Scientist: The target is a DUF2922 domain-containing protein from Bacilli, and the binder is an antibody Fv, numbered sequentially along each chain.
Target: MKEVLQLSFLTSASKAVHLQIQNPKQPVDPVAVNAAMDAIVGSDIFLFPTGRIIKKVAAKVNTSDTSILTLP
Starting design: VH: EVQLEESGGGLVTPGGSLRLSCAASGYTISRLIMSWVRQTPEKRLEWVAFILGAIGFISYPDTVKGRFTISRDDAKNTLYLQMSSLQSEDTAMYYCTRLGKHGLLYWGRGTTLTVSS VL: QAVVTQESALTTSPGETVTLTCRSSTGAEAMVNFANWVQEKPDHLFTGLIGARFKRRAGVPVRFSGSLIGGKAALTITGAQTEDEAIYFCALAYEKHMVFGGGTKLTVL

Co-folded model of the target and the binder:
Amino acid sequence: MKEVLQLSFLTSASKAVHLQIQNPKQPVDPVAVNAAMDAIVGSDIFLFPTGRIIKKVAAKVNTSDTSILTLP
Amino acid sequence: EVQLEESGGGLVTPGGSLRLSCAASGYTISRLIMSWVRQTPEKRLEWVAFILGAIGFISYPDTVKGRFTISRDDAKNTLYLQMSSLQSEDTAMYYCTRLGKHGLLYWGRGTTLTVSS
Amino acid sequence: QAVVTQESALTTSPGETVTLTCRSSTGAEAMVNFANWVQEKPDHLFTGLIGARFKRRAGVPVRFSGSLIGGKAALTITGAQTEDEAIYFCALAYEKHMVFGGGTKLTVL
Repeated sequence: MKEVLQLSFLTSASKAVHLQIQNPKQPVDPVAVNAAMDAIVGSDIFLFPTGRIIKKVAAKVNTSDTSILTLP
Repeated sequence: EVQLEESGGGLVTPGGSLRLSCAASGYTISRLIMSWVRQTPEKRLEWVAFILGAIGFISYPDTVKGRFTISRDDAKNTLYLQMSSLQSEDTAMYYCTRLGKHGLLYWGRGTTLTVSS
Repeated sequence: QAVVTQESALTTSPGETVTLTCRSSTGAEAMVNFANWVQEKPDHLFTGLIGARFKRRAGVPVRFSGSLIGGKAALTITGAQTEDEAIYFCALAYEKHMVFGGGTKLTVL
């Protein structure tokens, strides 16, 4: 099973940008995620072509699973 | 105020491994952006890893990706840098840093890594 | 990868105003109001001075200021002091990392 934590933000040009964490530490704690996103916004260190990250938007956990079928 | 104390530096032969530690006092590192920065003998500064809060967002430059691992022990309030496959170009003074608002850096005193045959 | 360029050395005198500059090899897109300035003094004492958008760290003397001049990030020391003799690094933020300049050795004579 694969999990990706996607953090979404707006830049200063009002464009959406994303940061992704592969296989995030379990369990994914919403309080910790919110605090981490606030730290990213407050640090001003992430520069995209559309400007700095200025606002958090959303956090999502995408889960995928693959099962191999045994064929007769 | 905030103190960062690095340790674990030393002399390693090429291909070797070493773990650096950074003990923090004055606040809890699990909520912060923590990083490692190195200064080469040529006095160049290079960012080598950072970790964001308890969620474990981690980033490395291509020069160390796959060889260096940043981690932390929240119970000990300590940041680590595990280094493997060390080469002579990894020789540097390694600093533990905290990134504050507006990207302001708070620096430790550094620990020296020498990779030499 | 972007290369961040600074003057290798500058000399000034006590009381004079001096400006250090910092630019990116990738042109202007990386320069807008995002430079961080760090001071290194002997024995490996690093102090962050100016953060993004020219924000001065609390406790840093007001004689240090950040600006944008001609598409370059700039650190200006207005009325340099002998204790300002140091190496000054700039760092420019990129999507997922920071890149440091080569550092400017400032001599105050």
How does that starting design sit?

Colleague: Heavy I33, L52 and I55 lie against a helical patch of the target, A32 to I40, while heavy F50 and F57 cover target F46. Heavy H102 and G103 pair their backbones with target G42 and S43. On the light chain, F34 packs against target L47 and R52, R53 forms a salt bridge with target D44, and E95 makes a backbone H-bond with L47. All of this is computed, the structures and the outcomes alike: they come from a model's scoring of the interface, not from measurement.

Scientist: Round 1 is heavy F50A + heavy F57V. What happens?

Colleague: F50 packs on target F46, and F57 on target L19, I21 and F46. The pair ranks about level with the parent sequence, which stays in place. Neither A50 nor V57 has a contact the model places reliably. Both are smaller than phenylalanine, so a loss would be unsurprising; the contacts don't explain the tie.

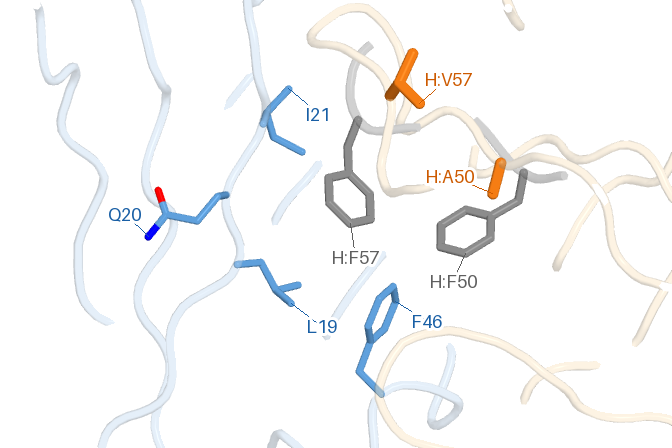
Heavy F50A and F57V near target L19, Q20, I21 and F46, with old side chains gray, new ones orange and target residues blue. Dashes in these pictures mark polar contacts in a single prediction; the text follows the consensus of the predictions, so the two can differ.

Scientist: Round 2: heavy K101L + heavy H102N, both in CDR-H3?

Colleague: K101 only grazes target G42 and S43. H102 has a backbone H-bond with G42 and another H-bond to D44. Predicted affinity is essentially unchanged, so the parent sequence stands. N102 keeps the backbone bond but not the one to D44, and L101 still just brushes G42. Perhaps the backbone bond, which doesn't depend on the side chain, matters more here.

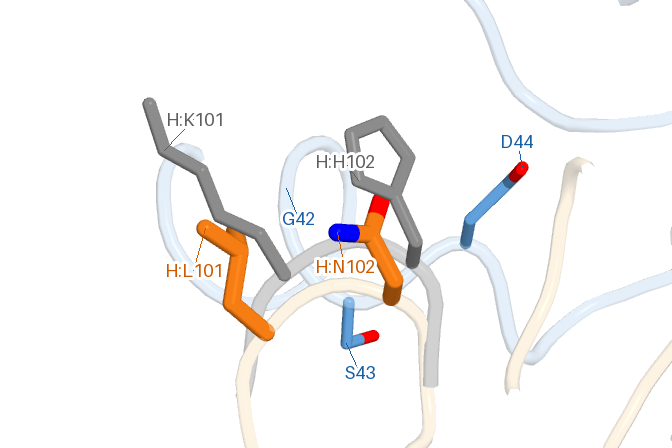
Heavy K101L and H102N near target G42, S43 and D44.

Scientist: Round 3 pairs heavy I33Q + light A52G.

Colleague: I33 packs on target A39, and light A52 on target D44. There is no real predicted difference, and the parent sequence is kept. The model gives neither Q33 nor G52 a dependable contact. I33 touches just one small alanine at this stage, so there may be little to lose.

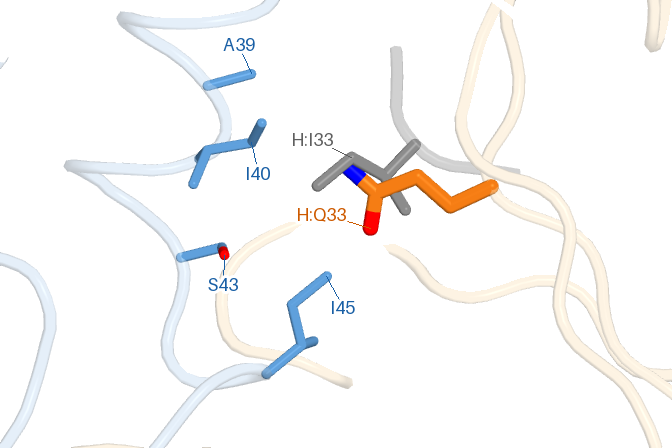
Heavy I33Q near target A39, I40, S43 and I45.

Scientist: In round 4, heavy G103L + light Y94S?

Colleague: G103 makes a backbone H-bond with target S43, and light Y94 lightly touches I45 and L47. This one also ranks about the same, so nothing is carried forward. L103 keeps the backbone bond and adds packing on D44 and I45; S94 gains a backbone H-bond with L47. Light A93, however, loses its packing on I45, which may offset those additions.

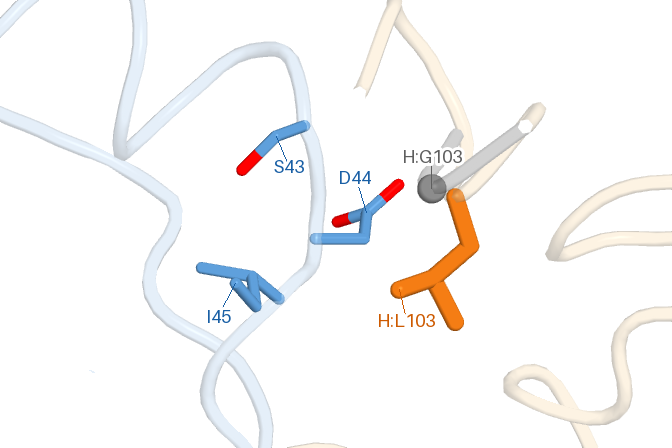
Heavy G103L near target S43, D44 and I45.

Scientist: Round 5 returns to the helical patch with heavy I33K + heavy L52V.

Colleague: I33 packs on target A39, L52 on target A36 and I40. The variant ranks worse, and the parent sequence remains. Neither new residue has a reliably modelled contact. A likely reason is that K33 brings a charge to a greasy surface, but V52 is also smaller than leucine, and the two aren't separated.

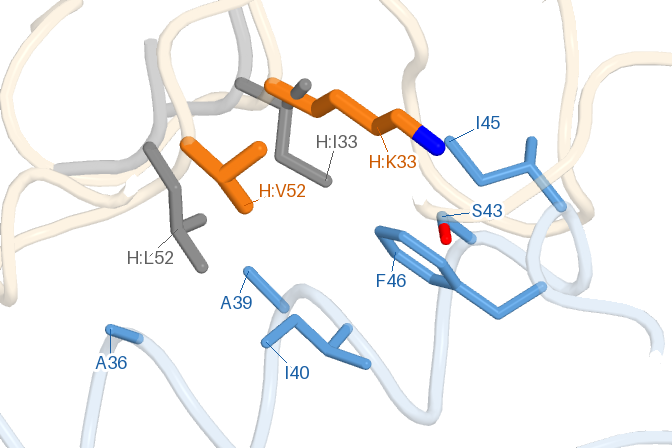
Heavy I33K and L52V, laid onto the earlier design's pose, near target A36, A39, I40, S43, I45 and F46.

Scientist: Round 6: heavy L99Y + light F34R?

Colleague: L99 packs on target I45, and light F34 on target L47 and R52. The pair ranks better and becomes the new parent sequence. Y99 still packs on I45, and R34 holds L47 but leaves R52. Nearby, light N33 now packs on L47 and light E95 on F46. Tyrosine may simply offer I45 a larger, aromatic surface, though the gain can't be assigned to either change.

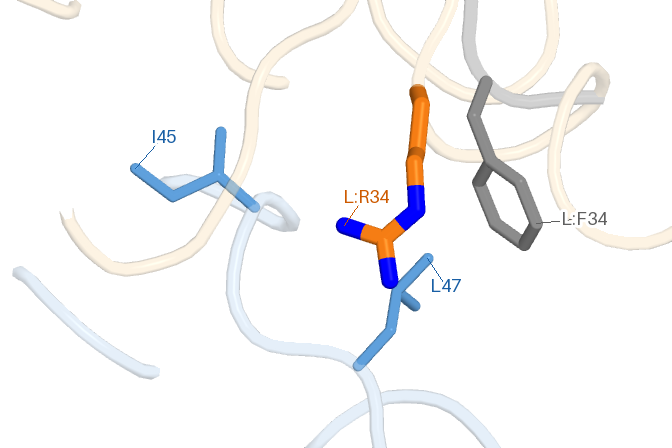
Light F34R near target I45 and L47, with the old binder laid onto the new pose.

Scientist: Round 7 takes light A93S + light E95G, both in CDR-L3.

Colleague: A93 packs on target I45, and E95 on target F46. There is a large predicted gain, and both changes go into the parent sequence. S93 only skims I45, while G95 forms a backbone H-bond with it. Heavy I33 now reaches I45 and light K96 packs on F46, though light A52 lets go of D44. Glycine has no bulky side chain, which may let the loop sit closer, but the pair is untested separately.

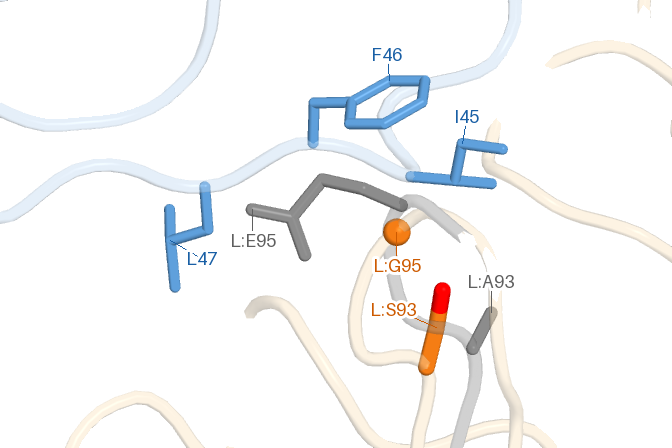
Light A93S and E95G near target I45, F46 and L47.

Scientist: Round 8: light V32D + light R34P?

Colleague: V32 has no steady contact with the target, and R34 packs on target L47. Predicted affinity is far lower, so the parent sequence stays. D32 does gain an H-bond to S12 and packing on R52, but P34 touches nothing steadily, and heavy I55 loses its backbone H-bond with K25 and its packing on A32. Proline is shorter and more rigid than arginine, a plausible cause, though D32 came with it.

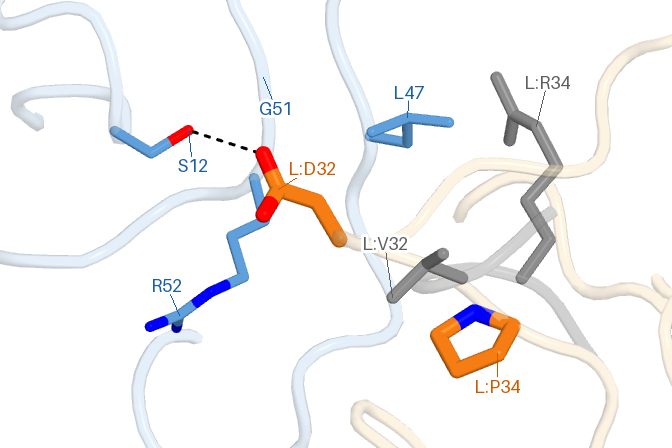
Light V32D and R34P near target S12, L47, G51 and R52, with the old binder laid onto the new pose.

Scientist: Round 9 changes CDR-L2: light A52S + light R53F.

Colleague: A52 just skims target D44. R53 has a salt bridge with D44 and packs on target R52, despite the like charges. The pair ranks worse and is dropped. S52 packs on D44 and F53 keeps R52, but F53 can't form a salt bridge. Light R34 picks one up with D44 instead, so the contacts don't settle why the prediction falls.

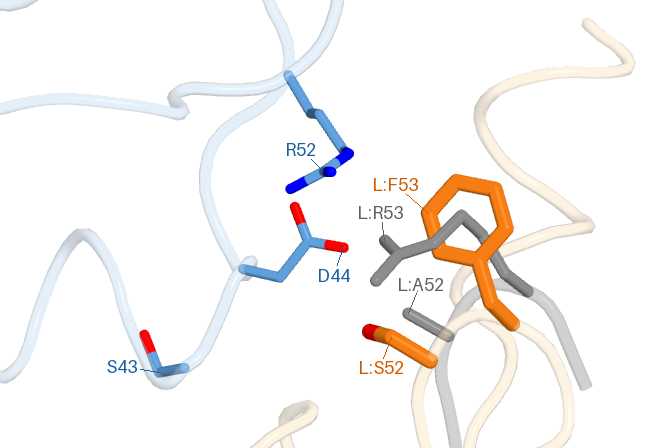
Light A52S and R53F near target S43, D44 and R52.

Scientist: And round 10, heavy Y99P + light R53E?

Colleague: Y99 packs on target I45; R53 is the salt-bridge partner of D44. The combination is predicted to diminish binding strongly, and the parent sequence holds. Neither new residue is placed with confidence. E53 would put a negative charge near negative D44, a probable penalty, but P99 also gives up the aromatic ring.

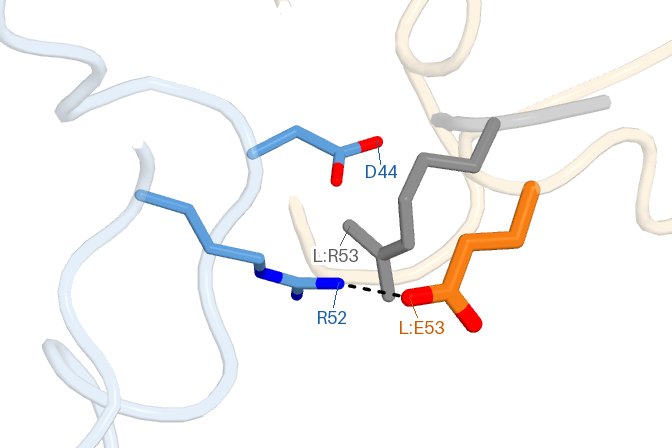
Light R53E near target D44 and R52.

Scientist: Round 11: heavy R31F + heavy L52R.

Colleague: R31 packs on target A35, and L52 on target A36 and I40. It ranks far worse, leaving the parent sequence as it is. F31 covers A32 as well as A35, yet R52 leaves A36 and I40 for F46. A charged side chain probably fits poorly where leucine was filling a greasy patch.

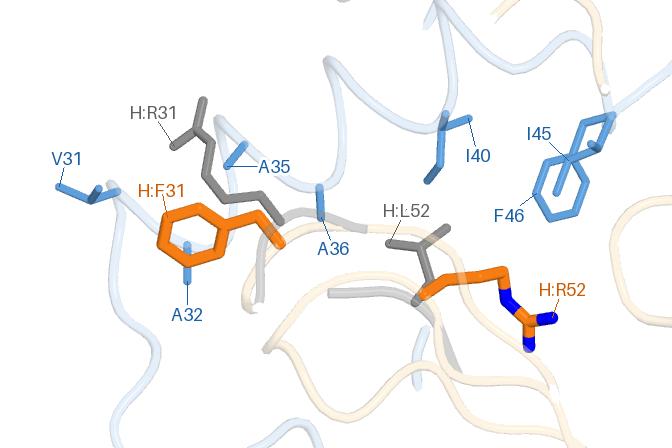
Heavy R31F and L52R near target V31, A32, A35, A36, I40, I45 and F46.

Scientist: In round 12, light R34K + light A52E?

Colleague: R34 packs on target L47 and A52 grazes D44. Again a large predicted loss, and no update. K34 keeps L47 and adds H-bonds to the backbone of D44 and I45. E52 packs on D44, where two negative charges likely repel each other. Heavy H102 also loses its H-bond to D44.

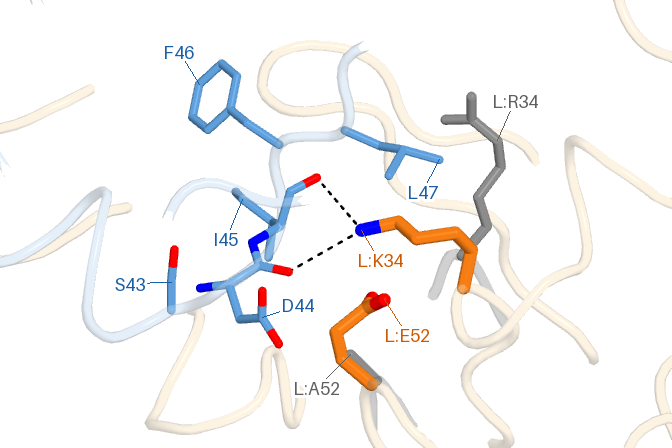
Light R34K and A52E near target S43, D44, I45, F46 and L47.

Scientist: Round 13 is heavy I55V + light R34P.

Colleague: I55 packs on target L5, I21, A32, V33 and A36, with a backbone H-bond to K25; R34 packs on L47. Predicted affinity drops sharply, and the parent sequence survives. V55 keeps only V33 and A36, and P34 has no steady contact. Valine is smaller, so it probably fills the pocket less well, but P34 may share the blame.

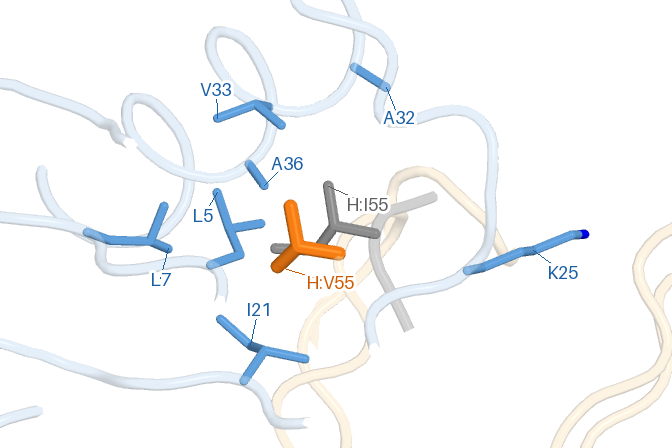
Heavy I55V near target L5, L7, I21, K25, A32, V33 and A36.

Scientist: Round 14: heavy G56D + light G95I?

Colleague: G56 brushes target I21 and K25, and G95 has its backbone H-bond with I45. The pair ranks worse and isn't kept. D56 gains a salt bridge with K25 and I95 packs on F46 and F48, but the I45 bond is gone, and heavy I55 loses L5, A32 and its K25 bond. Isoleucine's bulk may push the loop away from I45.

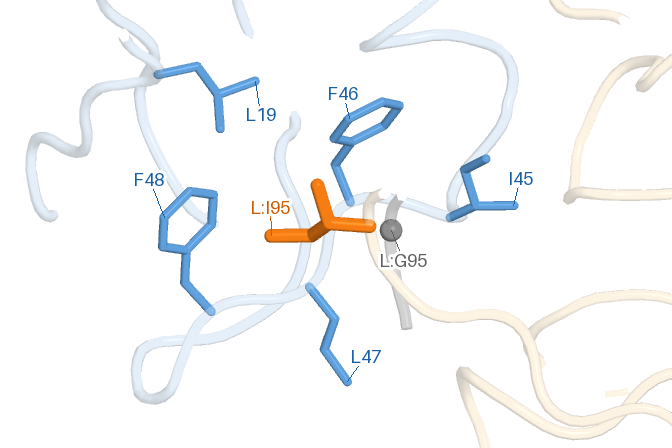
Light G95I near target L19, I45, F46, L47 and F48.

Scientist: Round 15 has heavy G56N + light V32D.

Colleague: G56 barely meets I21 and K25, and V32 has no steady contact. This ranks better and becomes the parent sequence. N56 makes an H-bond to the backbone of target N23 and packs on P24 and K25, while heavy D74 gains a salt bridge with K25. D32 still touches nothing steadily. Asparagine's polar side chain seems to suit this exposed loop, though D32 isn't ruled out as a contributor.

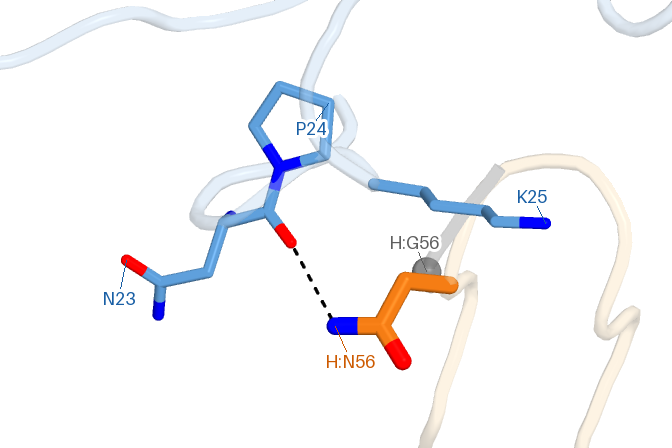
Heavy G56N near target N23, P24 and K25.

Scientist: Round 16: heavy I33H + heavy G100T?

Colleague: I33 now packs on target A39, I40 and I45, and G100 grazes G42 and S43. The pair ranks far worse, so the parent sequence is unchanged. Neither new residue has a trustworthy modelled contact. Histidine is more polar than isoleucine, and I33 has more greasy contacts to lose than it had in round 3; T100 could contribute too.

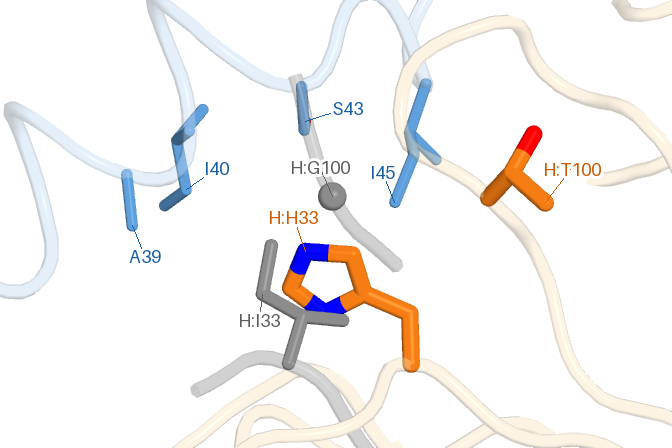
Heavy I33H and G100T near target A39, I40, S43 and I45.

Scientist: So which design is best overall?

Colleague: The round 15 design, which ranks far better than the start. It carries heavy G56N + heavy L99Y + light V32D + light F34R + light A93S + light E95G.
Final design: VH: EVQLEESGGGLVTPGGSLRLSCAASGYTISRLIMSWVRQTPEKRLEWVAFILGAINFISYPDTVKGRFTISRDDAKNTLYLQMSSLQSEDTAMYYCTRYGKHGLLYWGRGTTLTVSS VL: QAVVTQESALTTSPGETVTLTCRSSTGAEAMDNRANWVQEKPDHLFTGLIGARFKRRAGVPVRFSGSLIGGKAALTITGAQTEDEAIYFCALSYGKHMVFGGGTKLTVL

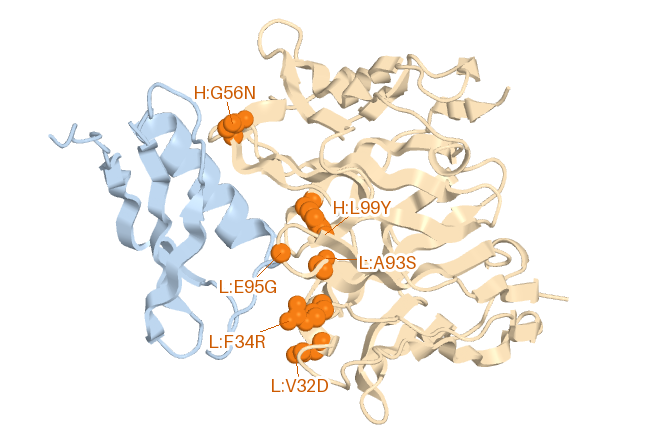
The whole final complex, target pale blue and binder pale orange, with side chains that differ from the start as orange spheres.

Scientist: What does this target want from a binder?

Colleague: On the heavy chain, the predictions favor greasy side chains at 33, 52 and 55, against the A32 to I40 helical patch and I45. Charge at 33 or 52 appears only in variants that rank worse, and I55 seems to need its full size. Position 99 does well with tyrosine on I45, and 56 with asparagine by the N23 to K25 loop. H102 and G103 hold G42 and S43 through their backbones, so their side chains look more forgiving.

On the light chain, the predictions favor R53 beside D44, and no negative charge at 52 or 53. R34 covers L47, and both variants with proline there fall far behind. Glycine suits 95, where it bonds to I45 through its backbone. Since every round changes two residues, each of these lessons is a lead rather than a proof.